# A minibinder against the GreA/GreB C-terminal domain

The target was a transcription elongation factor GreA/GreB C-terminal domain-containing protein from Bdellovibrionota.

Target sequence: MDDHIILVTKKDLLRISHVLSFQGSDEFESLELELDRAKVLENDCVPADLVTMNSKFQFLNLQDDKEMTISLVYPSDSNFAEGKISVLAPLGSALLGLRVGQSINWMFPDGQTKTLKITRMLYQPEESEDWHL

Starting binder sequence: SEDQERMLAPIYAMLRFIRDAMEEAPDDEELQRLLERARDFVENKILPPVERDEFDSQFYFQAMVIIQMARSSIEMAVREYRRRR

Structure prediction before any mutation:
Amino acid sequence: MDDHIILVTKKDLLRISHVLSFQGSDEFESLELELDRAKVLENDCVPADLVTMNSKFQFLNLQDDKEMTISLVYPSDSNFAEGKISVLAPLGSALLGLRVGQSINWMFPDGQTKTLKITRMLYQPEESEDWHL
Amino acid sequence: SEDQERMLAPIYAMLRFIRDAMEEAPDDEELQRLLERARDFVENKILPPVERDEFDSQFYFQAMVIIQMARSSIEMAVREYRRRR
Repeated sequence: MDDHIILVTKKDLLRISHVLSFQGSDEFESLELELDRAKVLENDCVPADLVTMNSKFQFLNLQDDKEMTISLVYPSDSNFAEGKISVLAPLGSALLGLRVGQSINWMFPDGQTKTLKITRMLYQPEESEDWHL
Repeated sequence: SEDQERMLAPIYAMLRFIRDAMEEAPDDEELQRLLERARDFVENKILPPVERDEFDSQFYFQAMVIIQMARSSIEMAVREYRRRR
């Protein structure tokens, strides 16, 4: 099932690819394939509702209408207690490049699969012109 | 409750995973700090409400996400530890 074409900024693609080069593992083959197929965006063409690196957004579990706020970050900034998920973590990889209104199916540690929908973009570096992030 | 029982299995599995990782890499101080933070969070923030069966669906959702995030962080750090050996 390779029917997902994500949008990714050129900056994020280059930085994620760099981080992946140090992993020495085929565990990230799915993310690598997703990035190979991605539509690469220039800085002035980034939709304000796109999940990008260092963005903070809200998603909803559609089964019970419960929500959670997460930031998508590079591995060194990962912090599960603060809701900062690494792009290399499976959930982080699955969220990269989605837009508000898009959904994924996710299997939780209890074996249940939930539908997670992006509902709000709270902070996006590109929208805020924080180009150093 | 059924939700309680469904949550307890991944919680105890996570605690065993943390313990095993601590034993694998006793000499990696940074990894030990990550493991201690994860163990403390699960034991002090997640497990007590679940043991008392005093939690709601919002707590359930957040706990499952957080356990998965912590497990991913540890797995990546352990992989890096093993590569450096």

Every structure and outcome described here was a computed prediction, with nothing measured in the laboratory.

## The third helix and its neighbour

The first candidate carried F61S, in the binder's third helix, and computed binding went down sharply. The phenylalanine had rested among the target's hydrophobic F59, M68, F108 and L116, also touching N61, K66 and E67. Serine replaced that packing with hydrogen bonds to target N61 and D64, while binder S57 and I66 lost their contacts too. A small polar group probably could not make up for the burial of a whole aromatic ring. F61 was retained.

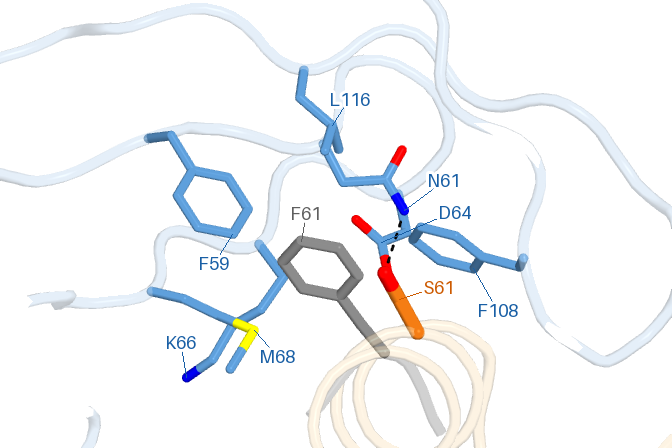
F61S is shown with the old side chain in gray, the new one in orange, and target residues including F59, N61, D64, M68 and F108 in blue. In every panel, a dashed line is a polar contact in that particular model; some don't hold up in repeat predictions, and the text doesn't count them.

With R83K, near the end of the same helix, predicted affinity was essentially unchanged. Arginine had only grazed target F22, Q23 and G24, whereas lysine formed a hydrogen bond to the backbone of Q23. The positive charge was preserved, and a bond at such a peripheral site may have offered little over a bond to water. The starting design remained the best so far.

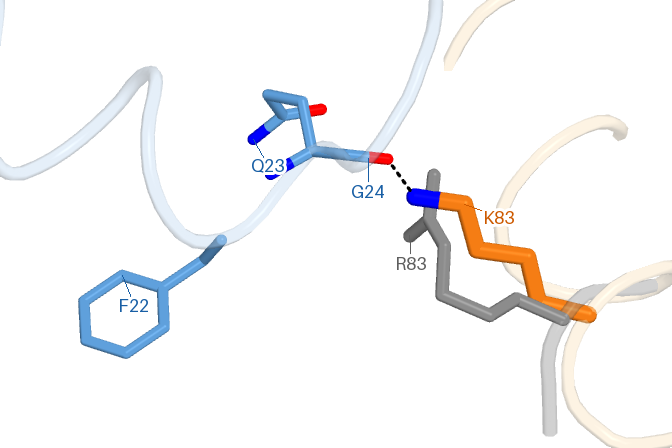
R83K is shown beside target F22, Q23 and G24.

A38E, in the second helix, came out behind in the prediction. Alanine had lain against target F80, but glutamate found no lasting partner, and the binder shifted on the target. Binder Q58 left target K66 and E67 for the backbone of T69, and the binder's F59 met F80. A longer, charged side chain seemed poorly suited to a spot where a methyl group had met an aromatic ring. The mutation was dropped.

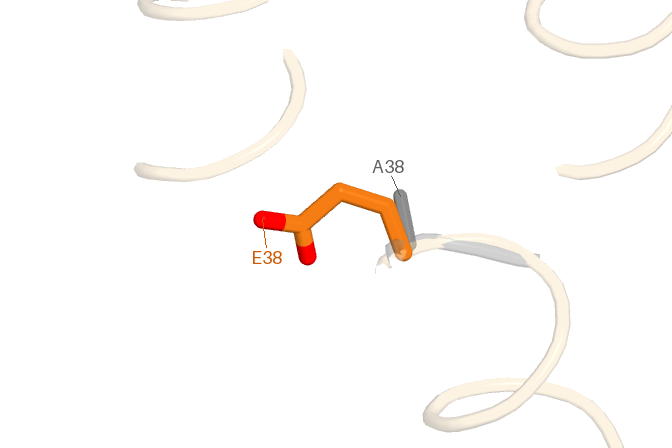
A38E is shown with the old binder laid onto the new pose and no target residue near enough to draw.

Predicted affinity decreased with S72L, in the third helix. Leucine kept serine's contact with target A89 and reached P90 as well, but binder Q68 lost its hydrogen bond to the backbone of target M107. The added bulk may have disturbed the fit one helical turn away by more than the new packing was worth, and serine stayed.

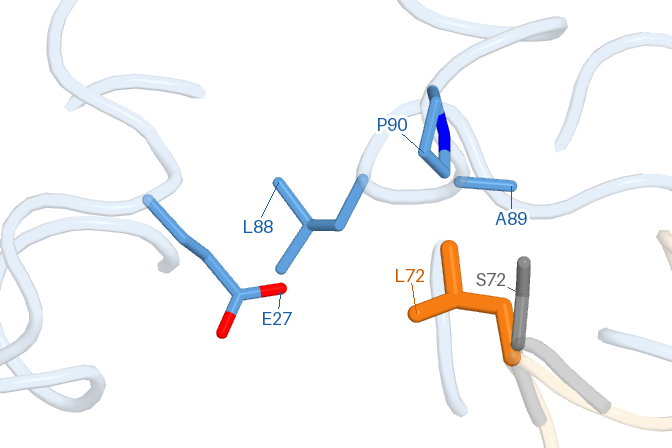
S72L is shown with target E27, L88, A89 and P90.

The next candidate introduced M64L into the third helix, and computed binding went up. Leucine touched the same target residues as methionine had: F108, P109 and D110. Nearby, binder F61 gained a contact with target K114, while binder P10 lost one with D110. Leucine is less flexible than methionine and may have filled the site with less loss of freedom, although the contacts alone did not establish this. The M64L candidate became the best design so far.

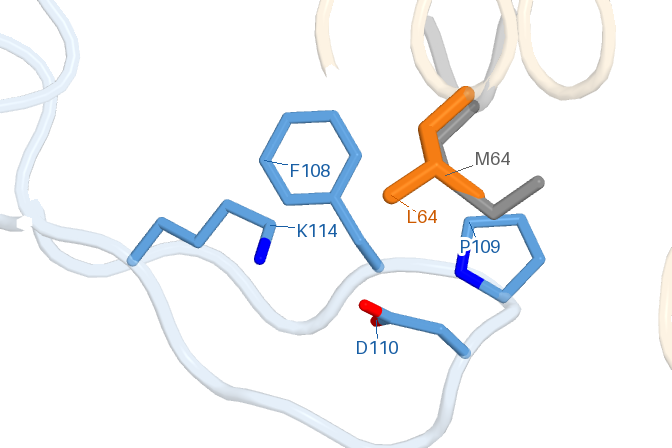
M64L is shown with target F108, P109, D110 and K114.

## The target's F80 loop and the nearby strands

R37K, in the second helix of this new design, left computed binding about where it was. Arginine had made only glancing contact with target F80, whereas lysine settled against that ring and hydrogen-bonded to target N79. The cost of ordering a flexible side chain and displacing water may have offset these additions. The mutation was not carried forward.

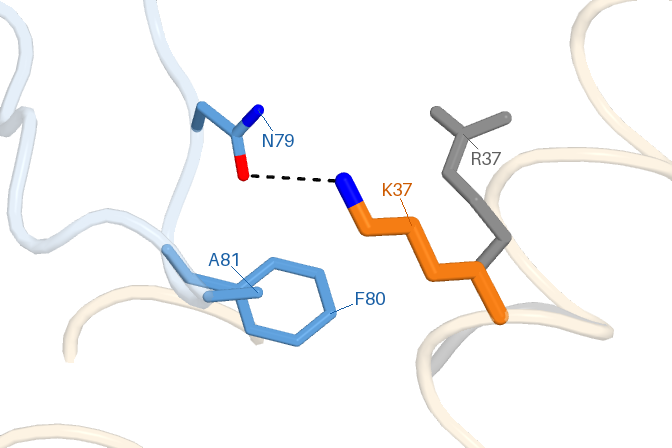
R37K is shown beside target N79, F80 and A81.

A70F, in the middle of the third helix, came out far behind in the prediction. Alanine had sat against target F80, but phenylalanine made no stable contact with the target, and the binder moved into a different pose. Binder A38 lost target F80, F41 lost A81, and Q58 lost K66. New contacts, including one between binder F59 and target F80, did not compensate. The large ring probably had no room in the original arrangement, and A70 was kept.

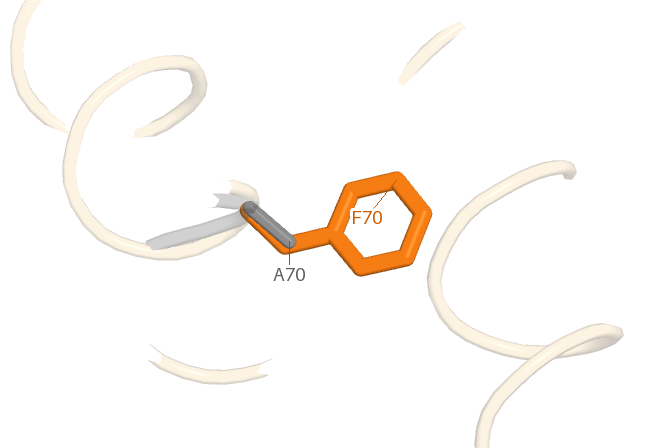
A70F is shown with the old binder superimposed on the new pose, with no target residue close enough to appear.

Predicted affinity held steady with S57A, at the start of the third helix. Alanine lay against target K66 just as serine had, which suggested that the hydroxyl group contributed little to this contact. The best design so far kept its serine.

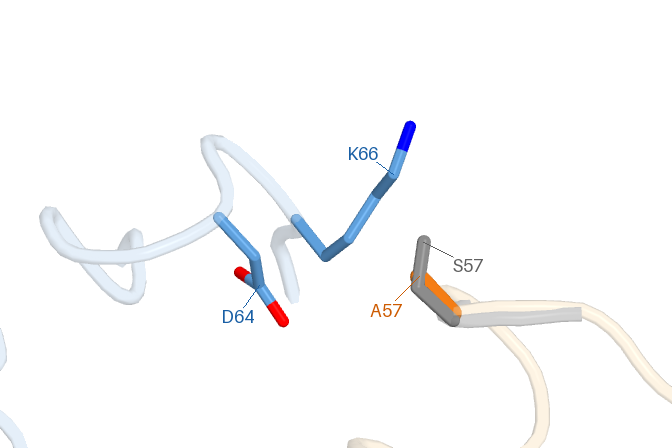
S57A is shown with target D64 and K66.

The third-helix mutation M69S brought a large decrease in predicted affinity. Methionine had stretched across target F80, G83, K84 and I85, where the loop runs into a strand, and serine reached only I85. Binder F61, V65 and I66 also lost contacts with target E67, F59 and M68, respectively. Although binder I66 picked up target F80 and binder S73 hydrogen-bonded to target S78, neither apparently replaced the long nonpolar side chain. M69 stayed.

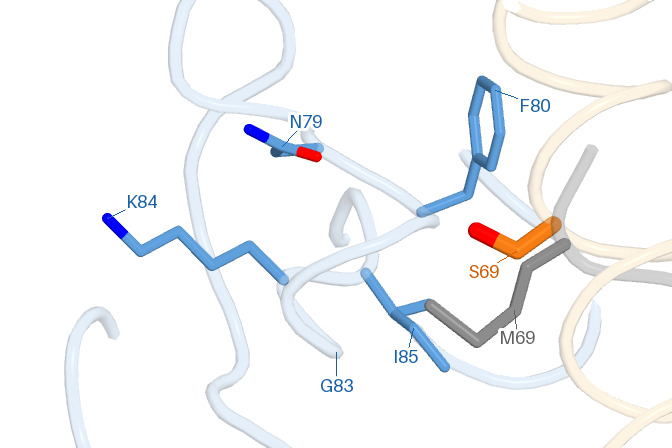
M69S is shown with target N79, F80, G83, K84 and I85.

Computed binding went down with V65I, one turn earlier on that helix. Both valine and isoleucine nestled against target F59, M68 and F108, so the contacts did not explain the loss. One possibility was that valine already filled this hydrophobic space, leaving no room for an extra carbon. The mutation was set aside.

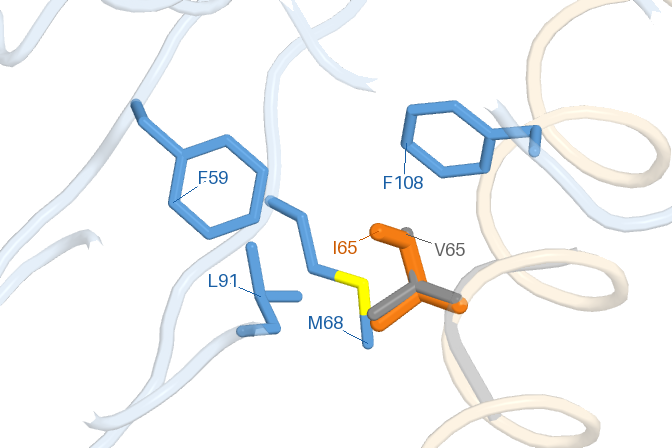
V65I is shown among target F59, M68, L91 and F108.

The candidate bearing S73Q, farther along the third helix, came out ahead in the prediction. Serine had scarcely reached target S78. Glutamine lay against that residue and hydrogen-bonded to the backbone of both S78 and F80. Elsewhere, binder M69 gained a contact with target I70, and binder L64 lost its contact with P109. The longer side chain probably helped by bringing an amide within reach of the loop's main chain. S73Q joined M64L in the best design so far.

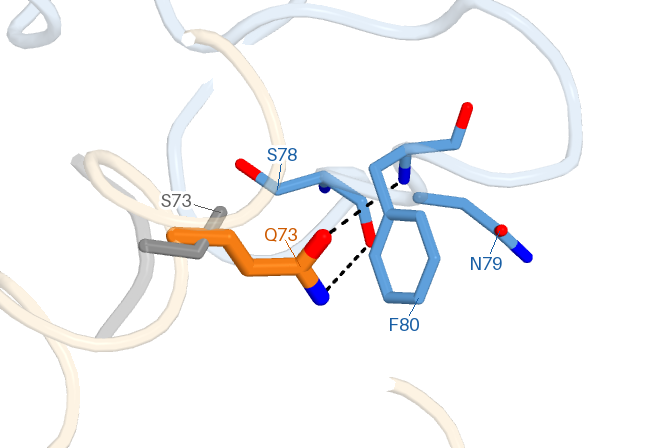
S73Q is shown beside target S78, N79 and F80.

## Around target W106, K66 and F80

Q68D, in the third helix, made no appreciable difference to predicted affinity. Glutamine had hydrogen-bonded to target W106 and rested on both W106 and P109. The shorter, charged aspartate kept only P109, but binder L64 and I67 now touched that proline too. Either the new packing balanced the loss or the tryptophan contact had been worth little. Q68 was retained.

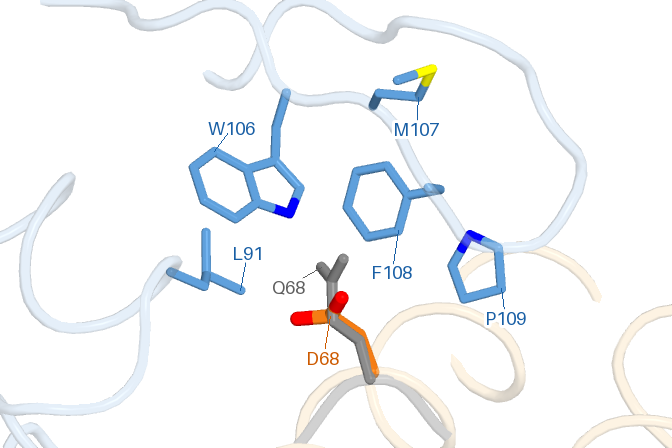
Q68D is shown with target L91, W106, M107, F108 and P109.

S57A was then tried in the design containing Q73, and it finished level in the prediction. As before, either side chain touched target K66, consistent with a site that accepted a small residue with or without a hydroxyl group. The mutation was not adopted.

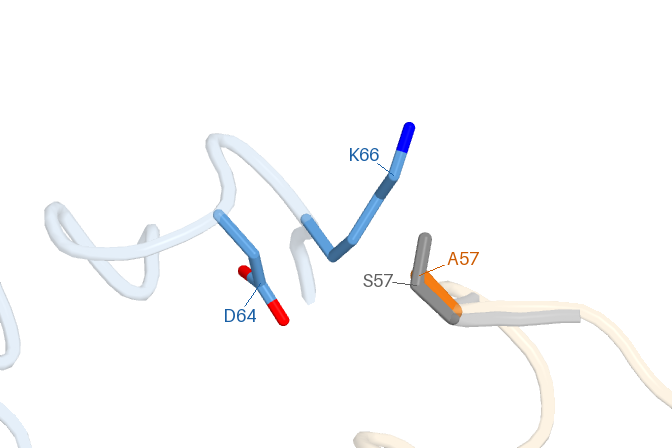
S57A is shown next to target D64 and K66.

When A38L was placed in the second helix, computed binding went down steeply. Leucine still touched target F80, as alanine had, so no lost contact accounted for the result. Since charged glutamate and nonpolar leucine had both fared worse here, size was the likeliest common cause. Alanine may have let the helix approach F80 more closely than either, and it was kept.

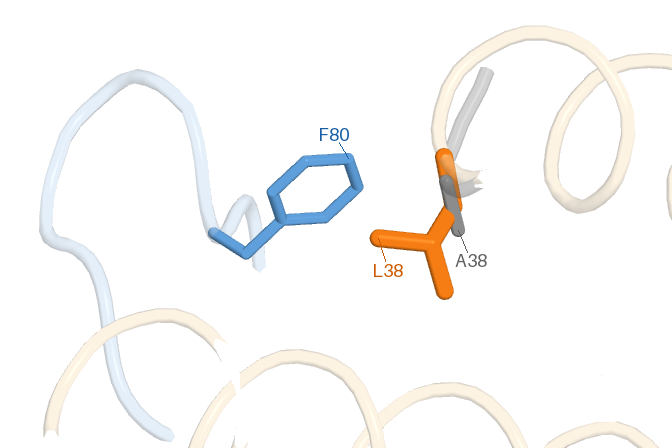
A38L is shown against target F80.

R37K also returned in the design containing Q73, with predicted affinity remaining about the same. Lysine again exchanged arginine's faint touch on target F80 for fuller packing and a hydrogen bond to N79. In both backgrounds, therefore, a richer set of contacts brought no clear computed benefit. R37 stayed.

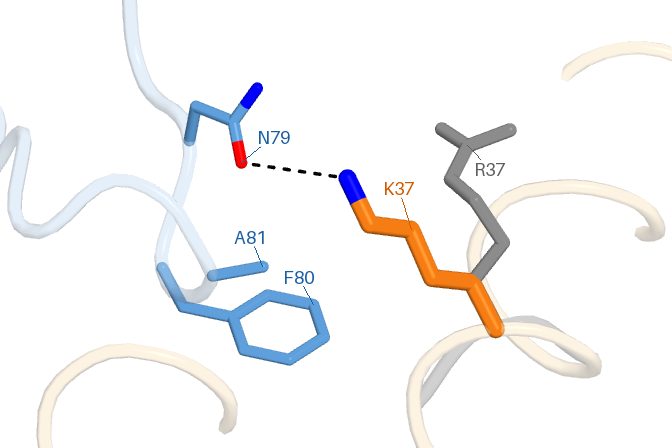
R37K is shown with target N79, F80 and A81.

## The surface around target F108 and P109

F61Y added a hydroxyl group to the ring near the start of the third helix, and predicted affinity decreased. Tyrosine held on to target N61 and F108 but gave up F59, K66, E67, K114 and L116, while binder L64 regained target P109. The polar tip probably kept the ring from seating as fully in this largely nonpolar site. Together with the serine result, this suggested a preference for a large side chain without a polar group. Phenylalanine was kept.

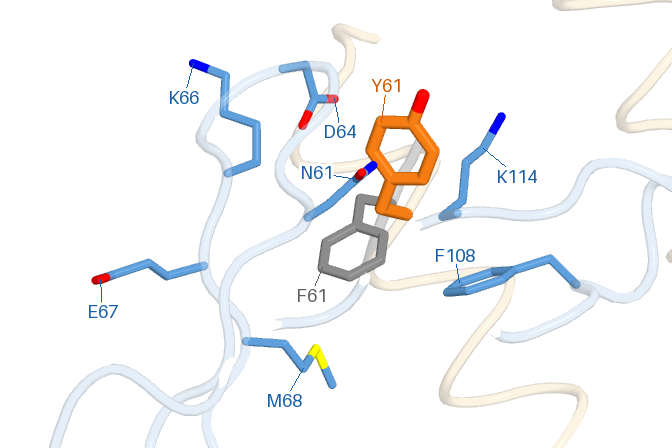
F61Y is shown with target residues including N61, K66, E67, F108 and K114.

P10A, in the first helix, came out neither ahead nor behind in the prediction. Alanine preserved the contact with target P109, which binder L64 and I67 now also touched, while binder I66 lost target M68. A small nonpolar side chain seemed sufficient here, with no special need for the proline ring. The best design so far was unchanged.

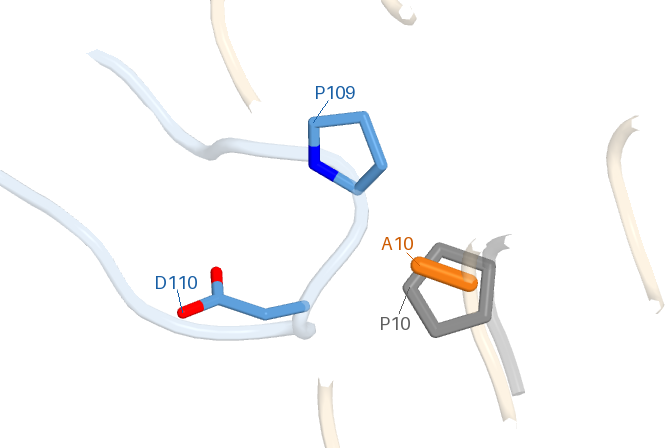
P10A is shown beside target P109 and D110.

With L64F, in the third helix, computed binding went down by a wide margin. Phenylalanine kept leucine's contacts with target F108 and D110 and added P109, but binder F61 lost target K114, the contact that had appeared with M64L. Leucine had thus done better than both flexible methionine and bulky phenylalanine, perhaps because its shape let the neighbouring F61 settle more favorably. L64 was retained.

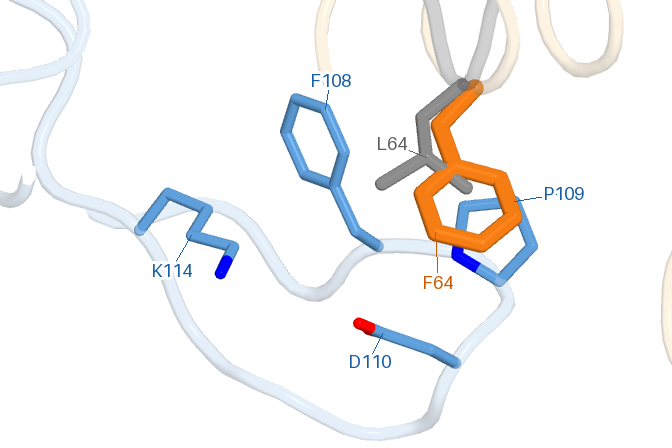
L64F is shown with target F108, P109, D110 and K114.

## The interface as a whole

The best design overall carried M64L and S73Q. It came out far ahead of the starting design in the prediction, and its interface was modelled with confidence.

Final binder sequence: SEDQERMLAPIYAMLRFIRDAMEEAPDDEELQRLLERARDFVENKILPPVERDEFDSQFYFQALVIIQMARSQIEMAVREYRRRR

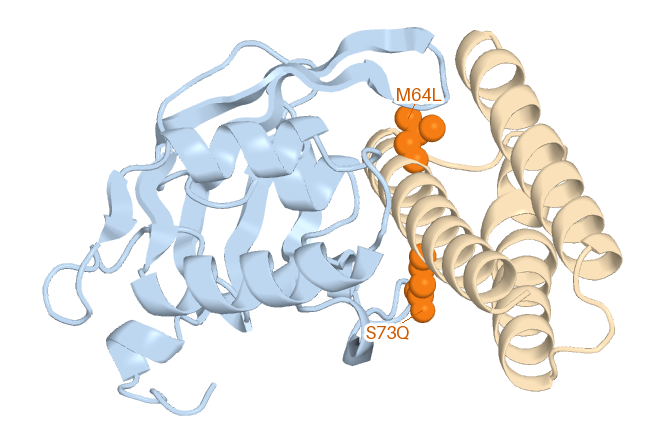
The final complex is shown with the target in pale blue, the binder in pale orange, and the side chains that differ from the start as orange spheres.

The predictions favored a binder whose third helix presented a closely fitted hydrophobic face. That meant phenylalanine at position 61 against target F59, F108 and L116, leucine at 64 beside F108, valine at 65 against F59, M68 and F108, and a long methionine at 69 reaching from F80 to I85. Around target F80, they favored small alanines at binder positions 38 and 70, with a glutamine at 73 long enough to hydrogen-bond to the loop's backbone. Binder positions 10, 37, 57, 68 and 83 each tolerated the one alternative tried.

The changes to avoid, by these predictions, were shrinking F61 or M69 to serine, adding a hydroxyl to the F61 ring, and enlarging the side chains at 38, 64, 65, 70 or 72. Extra hydrophobic bulk did not raise predicted affinity at any of those positions, even when it added a contact. The models favored nonpolar side chains matched in size to their sites, supported by a polar side chain that could reach the backbone of the F80 loop.